Antibody recognition of a nitrite/sulphite reductase domain

The surface covered by this antibody consists of exposed loops and neighbouring strands, with charged side chains scattered among nonpolar ones. It belongs to a nitrite/sulphite reductase 4Fe-4S domain-containing protein from Bacillota, and the sequence shown may be a single domain of that protein. All structures and outcomes here are computed, and none has been confirmed by experiment.

Target sequence: MNMHAYLGGKMKTSVIIHGLHNEFSLDQMKACISLAEKYGGSFRHVVTGIQITGIDKDDKEALIAELPDGVTTVIHRGVNSLIACVGKGKCKNGQMETAELADYIERKHYGRKTSHKCKIGISGCGRNCPDSMVKDIAFIGTSQGFMLAVGGNTGMRPEAGKILMRKLSVEQAKKAADILIDWYAENGEPKERMGKLLERLGNPLENKTL

Starting antibody Fv: VH: QVQLKESGPGLVAPSQSLSITCTVSGFSLNKYGVNWVRQPPGKGLEWLGMILGNGGTAYNSALKSRLSISKDNSKSQVFLKMNSLHTDDTARYYCARADGFIIAYWGQGTTLTVSS VL: DIQMTQSPASLSASVGETVTITCRASGNINENLAWYQQKQGKSPQLLVYYADFLDDGVPSRFSGSGSGTQYSLKINSLQPEDFGSYYCQHVYRAPFTFGGGTKLEIK

Backbone model:
């Protein structure tokens, strides 16, 4: 940033925007382009999403309030990451479609407070392009439905998620996600990741009808 | 499309250090872990260690004091370093991409001979 | 650390036979197990992941099974191209150790 004096100048800022399950419709993109133009900003691709740069600091909240339905800012706490591959119908290796599950979880749970981070991966097949098995919640597509694993981490001793269920339909996967995230939000202790909670309290899906 | 290729010195004297480079293409090192596995002539596979997308590492417990794995994301390269080589370290060395922790893509391997 | 004990170390069988290779883990690995095939002079190739899922392109005569500490790879109706070495690996908790291998020879 240039530090020369601006009498009446405004500080510039940016916002990183996020479409549901990492997708933007054409209408959403058109709306975001129009908002960038309205506020004098530009687009930049960054690791965490699409960034609108060059916004006056005082305009940031107004821009965020005008984002189209299905577009939010990037969230850095709680349920703060959902990565889904393109899945069946868009990937030749896909065994399961991923978009419906991703949309459901993101609309209902993204940004929700939990005791620690909660990262979610949805893979359309066992190739695991989103690297789901090392995340807190993993849905991995197979020819017979989703496999569900919980408690992966990449800490000091890398550990795979524990496989809790197999052969879930999309509707069953939605219910499982609701139960897991509700359970984590209600029962997690400060700084406790989902895998540690699973060790402490056991499987919350045990004896549940999905 | 996913490819991994090892390159190393081929022949090294005992007590010296090994450095092998794994050059990858078709994927991002910040998203996928890379494993190192070796195979002595006529023997089985031995997991050496890995480096994760986030840069964290894990090592074979018996070799941990002699191993170091690092990477350069911008060059698409992963590095295996091993100190204090013995003749028993003679093997084919593979780098391989993990999907989760499952090794799905293997390099062709490179042979290291440790001989006086 | 979890160790993998693989048996048998070597196995001879005729084309058309069914063979079974086993792995025992020294602790529960919760189906986090992979099987690999290695043909002479080649890199290993993934066959089975998460104990019973076949990788793409693997013939259906291969199947994996098991839970807890006991796992098996079964090859029905053995074909000439199936000879080579087979390895299990747990992928549950680092270090991710391999079994000792099984050399499958076709008569």
């Amino acid at each position: 940033m240039n530090m020369h004096a601006y009498l009446g100048g405004k500080m510039k800022t940016s916002v990183i925007i996020h479409g549901l399950h990492n997708e933007f419709s054409l209408d959403q993109m058109k709306a975001c382009i129009s908002l960038a133009e309205k506020y004098g900003g530009s687009f930049r691709h960054v690791v965490t999403g699409i960034q609108i740069t060059g916004i006056d600091k005082d305009d940031k909240e107004a821009l965020i309030a005008e984002l189209p339905d299905g577009v939010t800012t990037v969230i850095h706490r709680g349920v703060n990451s959902l990565i889904a591959c393109v899945g069946k119908g868009k990937c030749k290796n896909g065994q399961m479609e991923t978009a419906e599950l991703a949309d459901y979880i993101e609309r209902k749970h993204y940004g929700r407070k939990t005791s620690h981070k909660c990262k979610i991966g949805i893979s359309g097949c066992g190739r695991n392009c989103p690297d789901s098995m090392v995340k807190d919640i993993a849905f991995i597509g197979t020819s017979q439905g989703f496999m569900l694993a919980v408690g992966g981490n990449t800490g000091m001793r890398p550990e795979a998620g524990k496989i809790l269920m197999r052969k879930l339909s999309v509707e069953q996967a939605k219910k499982a996600a609701d139960i897991l995230i509700d359970w984590y939000a209600e029962n997690g202790e400060p700084k406790e990741r989902m895998g540690k909670l699973l060790e402490r309290l056991g499987n919350p899906l045990e004896n549940k009808t999905l | 499309q996913v490819q991994l290729k090892e390159s190393g010195p081929g022949l090294v004297a005992p007590s010296q250090s090994l450095s092998i480079t794994c050059t990858v293409s078709g994927f991002s090192l910040n998203k996928y872990g890379v494993n190192w596995v070796r195979q002595p002539p006529g023997k089985g596979l031995e997991w050496l260690g890995m480096i994760l997308g986030n840069g964290g590492t894990a090592y074979n417990s018996a070799l941990k004091s002699r191993l170091s794995i690092s990477k350069d994301n911008s060059k698409s390269q992963v590095f295996l370093k091993m100190n204090s080589l013995h003749t028993d370290d003679t093997a084919r060395y593979y780098c391989a991409r993990a999907d989760g922790f499952i090794i799905a893509y293997w390099g062709q391997g490179t042979t290291l001979t440790v001989s006086s | 650390d979890i160790q993998m004990t693989q048996s048998p170390a070597s196995l001879s069988a005729s084309v058309g036979e069914t063979v079974t290779i086993t792995c025992r883990a020294s602790g529960n690995i919760n189906e986090n197990l992979a099987w690999y095939q290695q043909k002479q002079g080649k890199s290993p190739q993934l066959l089975v992941y998460y104990a019973d899922f076949l990788d793409d392109g693997v013939p259906s005569r291969f199947s994996g099974s098991g839970s807890g500490t006991q796992y098996s790879l079964k090859i029905n109706s053995l074909q000439p191209e199936d000879f080579g070495s087979y390895y299990c690996q747990h992928v549950y908790r680092a270090p991710f150790t391999f079994g000792g291998g099984t050399k499958l020879e076709i008569k």

Residues are numbered sequentially along each chain, without an antibody numbering scheme. Each variant is made from the running best, initially the starting design, and compared with it.

1. If light-chain R93P is made, binding to the target is likely to be far poorer. In the starting design this CDR-L3 arginine forms a salt bridge with target E159 and lies against target R157, despite their like charges. The variant has no reliably modelled complex. Proline cannot pair with the glutamate, and it restricts the backbone between light-chain Y92 and A94, which both hydrogen-bond to the target's main chain. Either effect could explain the loss, and the change is dropped.

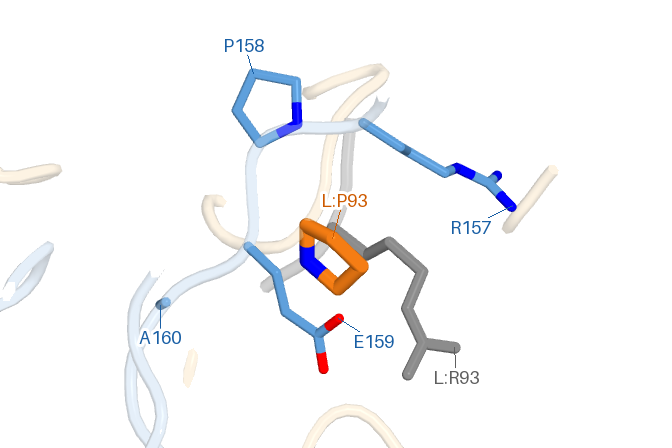
Light-chain R93P laid onto the earlier design's pose near target R157, P158, E159 and A160, with the old side chain gray, the new one orange and target residues blue. Each close-up shows one of several predicted models, with close polar atoms joined by dashes; the description keeps to bonds found in a majority of the models.

2. Variant light-chain P95W is predicted to be a severely compromised binder. The CDR-L3 proline only grazes target R157, and no dependable pose emerges with tryptophan. So slight a contact does not explain the result. The proline may maintain the shape of the loop, or the indole may simply be too large. Proline stays.

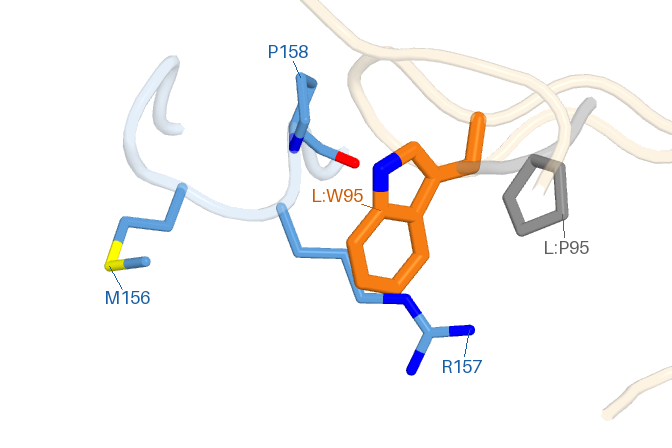
Light-chain P95W laid onto the earlier design's pose near target M156, R157 and P158.

3. With heavy-chain N54S and light-chain R93W, the antibody is expected to bind much less readily. The CDR-H2 asparagine hydrogen-bonds to target T154, while the arginine pairs with target E159. Serine has a shorter reach, and tryptophan puts a rigid, neutral ring among charged groups. The model finds no convincing placement for the variant, and the loss cannot be assigned to either change alone. Neither is kept.

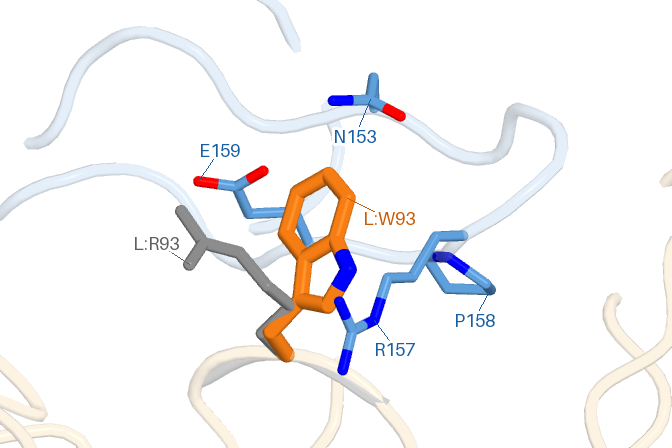
Light-chain R93W laid onto the earlier design's pose near target N153, R157, P158 and E159.

4. If light-chain N30Y/E31F is introduced, binding is likely to be far better. In CDR-L1, N30 rests against target K162 and hydrogen-bonds to the backbone of target I163, while E31 scarcely reaches target I163 and R166. The tyrosine keeps the lysine contact without that hydrogen bond, and the phenylalanine settles against I163 and R166. Aromatic rings suit both isoleucine and the long hydrocarbon stems of basic side chains, so fuller coverage is a plausible source of the shared gain. Light-chain N32 also gains a hydrogen bond to the backbone of target G161, and light-chain Y92 gains one to target E159, although heavy-chain L52 and N54 lose their contacts. This variant becomes the running best.

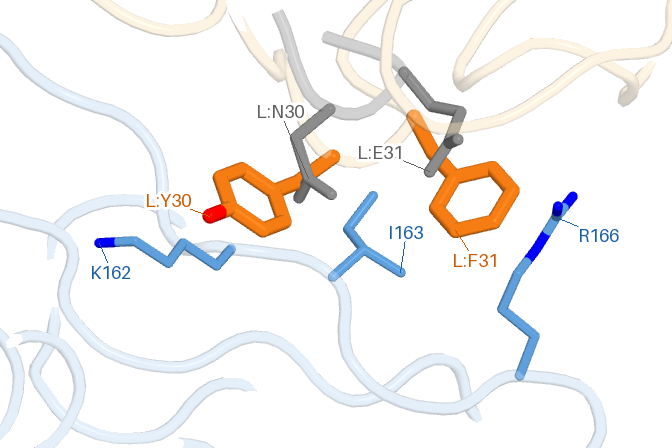
Light-chain N30Y/E31F with target K162, I163 and R166.

5. Variant light-chain D52V/R93Y is modelled as a much weaker binder. In the running best, D52 of CDR-L2 forms a salt bridge with target R166, and R93 bridges to target E159 and E199. Neither replacement carries a charge, and the resulting complex cannot be placed with confidence. Removing both charged partners may be too costly, though the tyrosine ring could also fit poorly. Both changes are discarded.

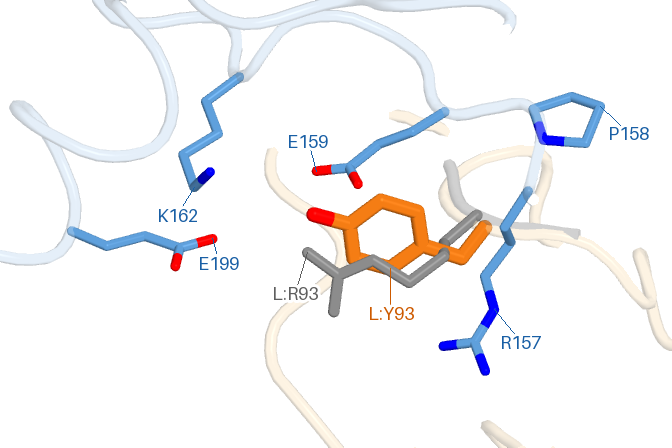
Light-chain R93Y laid onto the earlier design's pose near target R157, P158, E159, K162 and E199.

6. Given heavy-chain F101N, the antibody is predicted to bind far less readily. The CDR-H3 phenylalanine nestles against target V134, P158, E159 and A160, linking separate loops through a largely nonpolar contact. With asparagine there is no trustworthy pose. A small polar amide presumably cannot fill the same space, and because the change is made alone, it marks this ring as a likely anchor. Phenylalanine is retained.

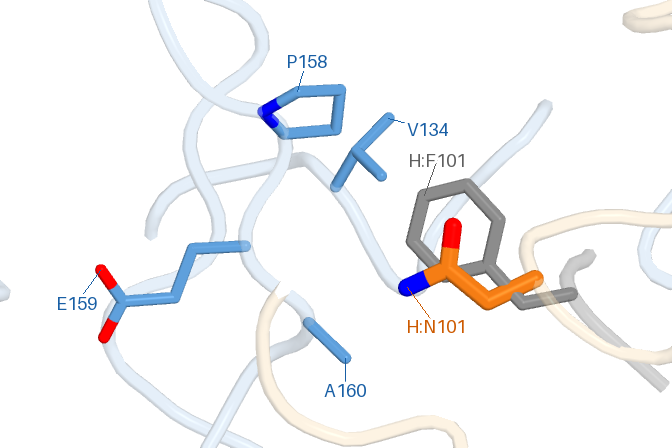
Heavy-chain F101N with target V134, P158, E159 and A160.

7. If heavy-chain D99I and light-chain R93Q are combined, binding is likely to be comparable. In CDR-H3, the aspartate's salt bridge to target R127 gives way to isoleucine lying against target R127 and N128. The glutamine replaces the arginine's salt bridges with a hydrogen bond to target E159 and removes a positive charge near target R157 and K162. Light-chain Y92 loses its close fit against E159. The changes could offset each other, but a charge at light-chain 93 appears dispensable here, with a flexible polar side chain in its place. The running best is unchanged.

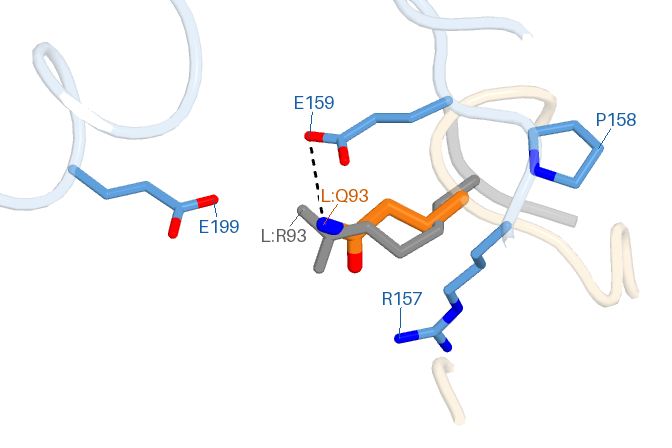
Light-chain R93Q with target R157, P158, E159 and E199.

8. The variant with heavy-chain G56I and light-chain F31Q behaves in the prediction as an improved binder. The CDR-H2 glycine has no consistent contact, whereas isoleucine reaches target P158. Heavy-chain M50 and L52 also close on that proline, as heavy-chain A58 and light-chain A94 withdraw from it. The glutamine preserves the contact with target I163 and hydrogen-bonds to target R166, so light-chain 31 need not be aromatic. Both the nonpolar cluster and the new hydrogen bond may contribute, and the two changes are carried forward.

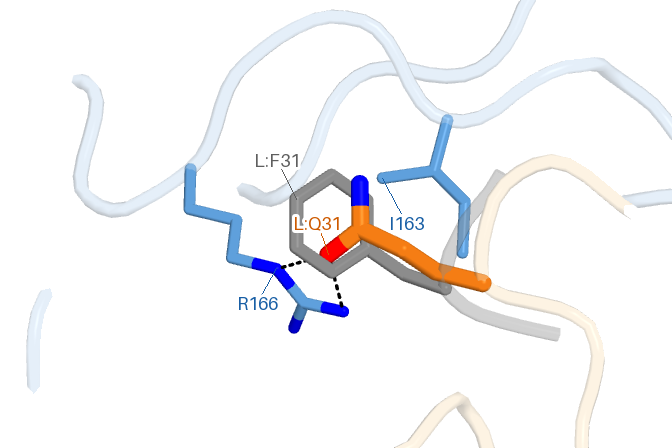
Light-chain F31Q with target I163 and R166.

9. Carrying heavy-chain K31P/N54E, the antibody is expected to bind less readily. The CDR-H1 lysine hydrogen-bonds to the backbone of target C129, while proline makes no lasting contact. At position 54, glutamate hydrogen-bonds to target T154, as asparagine does in the running best. Heavy-chain M50 leaves target P158 and light-chain Q31 leaves target I163, while heavy-chain A58 and light-chain A94 return to P158. The missing lysine bond is a possible cause, but the added negative charge cannot be excluded. Neither change is adopted.

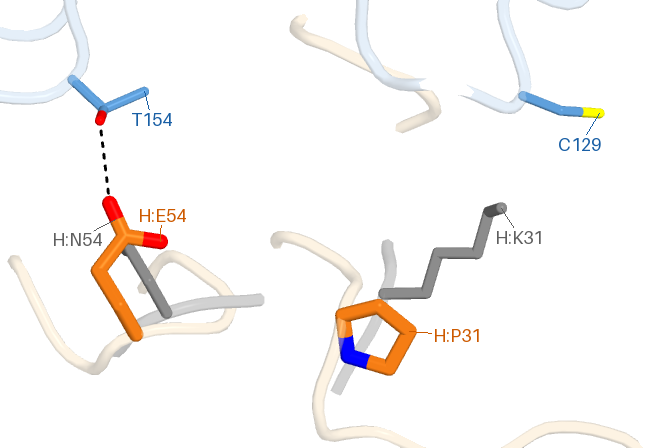
Heavy-chain K31P/N54E with target C129 and T154.

10. If heavy-chain G100N is made, binding is likely to be better. This CDR-H3 glycine only brushes target N128 and D131. Asparagine fits against target D131 and M133, hydrogen-bonding to the aspartate and to the methionine's backbone. The amide seems to occupy unused space lined with polar partners. Heavy-chain K31 also gains a salt bridge to D131, heavy-chain I56 reaches target G155, and light-chain Y49 bonds to the backbone of target G126. These gains apparently outweigh the loss of the light-chain D1 salt bridge to target R157 and the light-chain Y92 contacts with target E159. The variant becomes the running best.

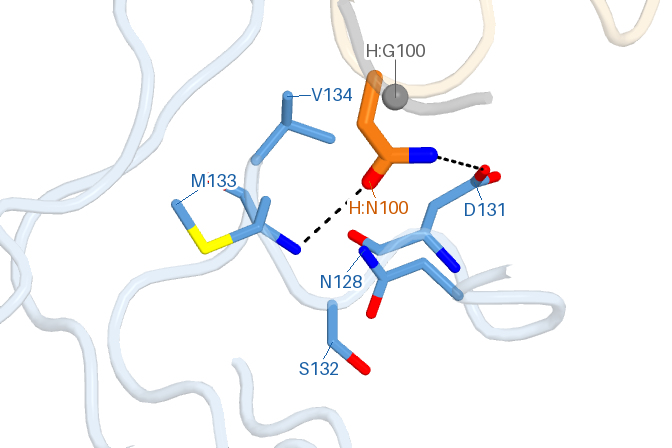
Heavy-chain G100N with target N128, D131, S132, M133 and V134.

11. The variant with heavy-chain N100Q and light-chain R93K is predicted to be equivalent to the running best. The longer amide gives up the hydrogen bond to target D131, but bonds to the backbone of target N128, S132 and M133 and reaches target V134. Lysine stays against target E159 without the arginine's salt bridges. Heavy-chain K31 loses its bond to target C129 and heavy-chain M50 leaves target P158, while light-chain Q31 gains a bond to the backbone of target I163. Both positions seem to tolerate a close chemical relative, but the changes are not kept.

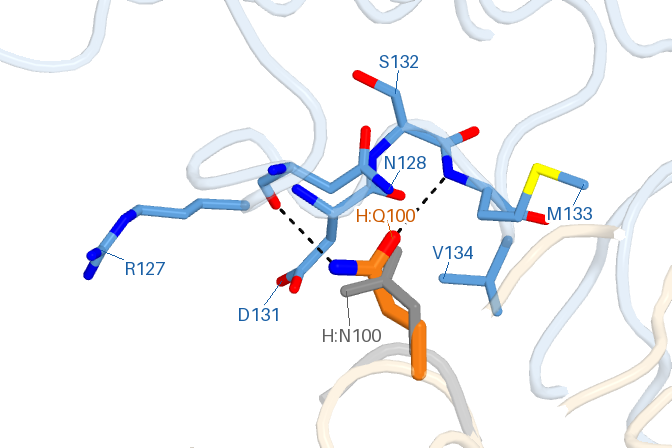
Heavy-chain N100Q with target R127, N128, D131, S132, M133 and V134.

12. With heavy-chain F101D and light-chain N32L, the antibody is expected to bind much less readily. Aspartate replaces the ring that meets target V134, P158, E159 and A160, and leucine cannot make the asparagine's side-chain hydrogen bond to the backbone of target G161. No credible pose is obtained. The result agrees with variant 6, with the further likely burden of a negative charge near E159, so it reveals little about N32L itself. Both are rejected.

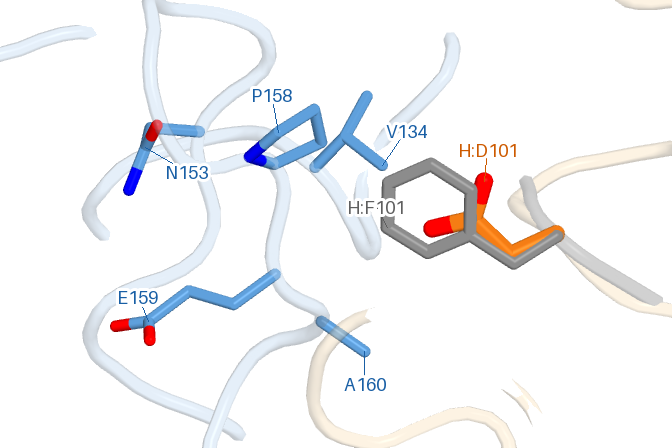
Heavy-chain F101D laid onto the earlier design's pose near target V134, N153, P158, E159 and A160.

13. If light-chain F53K/Y92W is introduced, binding is likely to be far poorer. F53 in CDR-L2 covers target G126, I140, T142 and M147. Y92 in CDR-L3 lies along target K162 and hydrogen-bonds to it, while its backbone pairs with that of target A160. In the variant the antibody shifts, neither new residue holds a contact, and light-chain Y49 leaves G126. Lysine is probably ill suited to the largely nonpolar patch, and tryptophan is bulkier than tyrosine and lacks its hydroxyl. Their effects cannot be separated, and neither is retained.

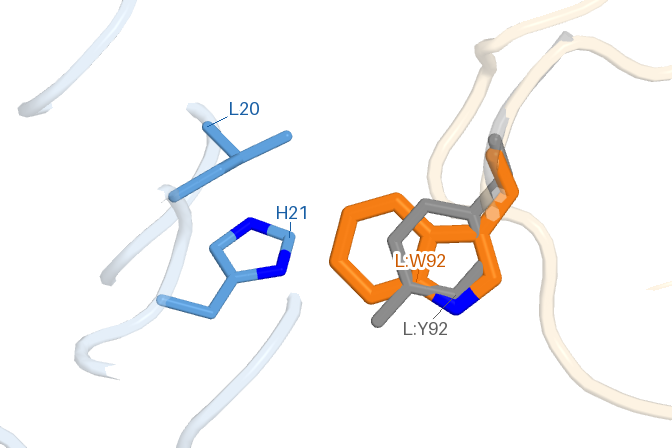
Light-chain Y92W, with the old binder laid onto the new pose, near target L20 and H21.

14. Variant heavy-chain M50Y/I56Q is modelled as a severely compromised binder. Both original side chains contact target P158, and the isoleucine also meets target G155. The variant lands on a different surface, where glutamine hydrogen-bonds to target Y39 and E66 and tyrosine only skims target A65. A bulky ring and a polar amide may together disrupt the cluster around the proline, and the contacts made elsewhere do not appear to compensate. The changes are dropped.

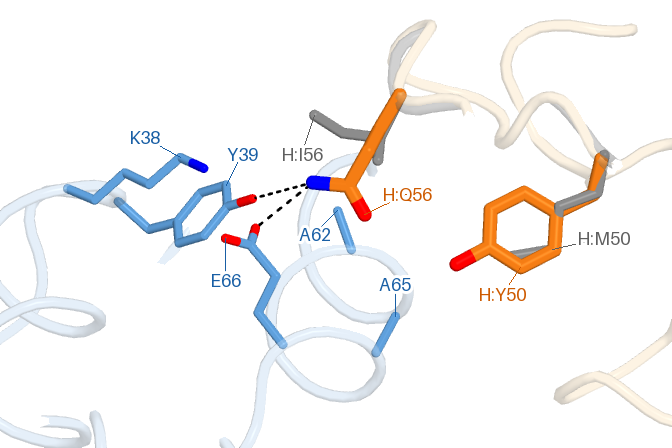
Heavy-chain M50Y/I56Q, with the old binder laid onto the new pose, near target K38, Y39, A62, A65 and E66.

The best design overall is variant 10, which differs from the start by heavy-chain G56I/G100N and light-chain N30Y/E31Q. Its interface is modelled with confidence, and it is predicted to bind far better than the starting antibody.

Final antibody Fv: VH: QVQLKESGPGLVAPSQSLSITCTVSGFSLNKYGVNWVRQPPGKGLEWLGMILGNGITAYNSALKSRLSISKDNSKSQVFLKMNSLHTDDTARYYCARADNFIIAYWGQGTTLTVSS VL: DIQMTQSPASLSASVGETVTITCRASGNIYQNLAWYQQKQGKSPQLLVYYADFLDDGVPSRFSGSGSGTQYSLKINSLQPEDFGSYYCQHVYRAPFTFGGGTKLEIK

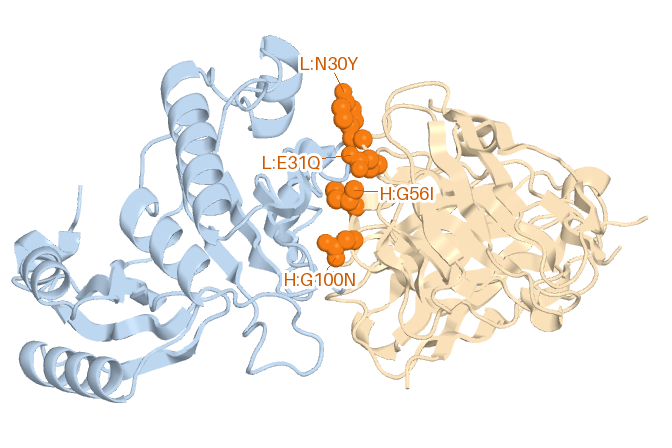
The whole final complex, with the target pale blue, the binder pale orange and side chains that differ from the start as orange spheres.

The predictions favor a nonpolar grip around target P158, supplied by phenylalanine at heavy-chain 101 and by heavy-chain M50, L52 and I56. Beside it, they favor an amide at heavy-chain 100 for the target loop around D131 and M133. These preferences are clearest at positions 100 and 101, each of which was changed alone.

On the light chain, the favored design lays tyrosines at 30 and 92 against target K162, and F53 over target I140 and M147. It meets target R166 with Q31 and D52, and the target backbone at G161 with N32, although the evidence for each comes from paired changes. Light-chain 93, facing target E159, appears to accept long, flexible polar side chains, whether arginine, lysine or glutamine.

The predictions argue against small polar or acidic residues at heavy-chain 101, proline at light-chain 93 and tryptophan at light-chain 95. Less directly, they also discourage aromatic rings at light-chain 93, a charge at light-chain 53, proline in place of heavy-chain K31, and bulky or polar replacements within the cluster around target P158.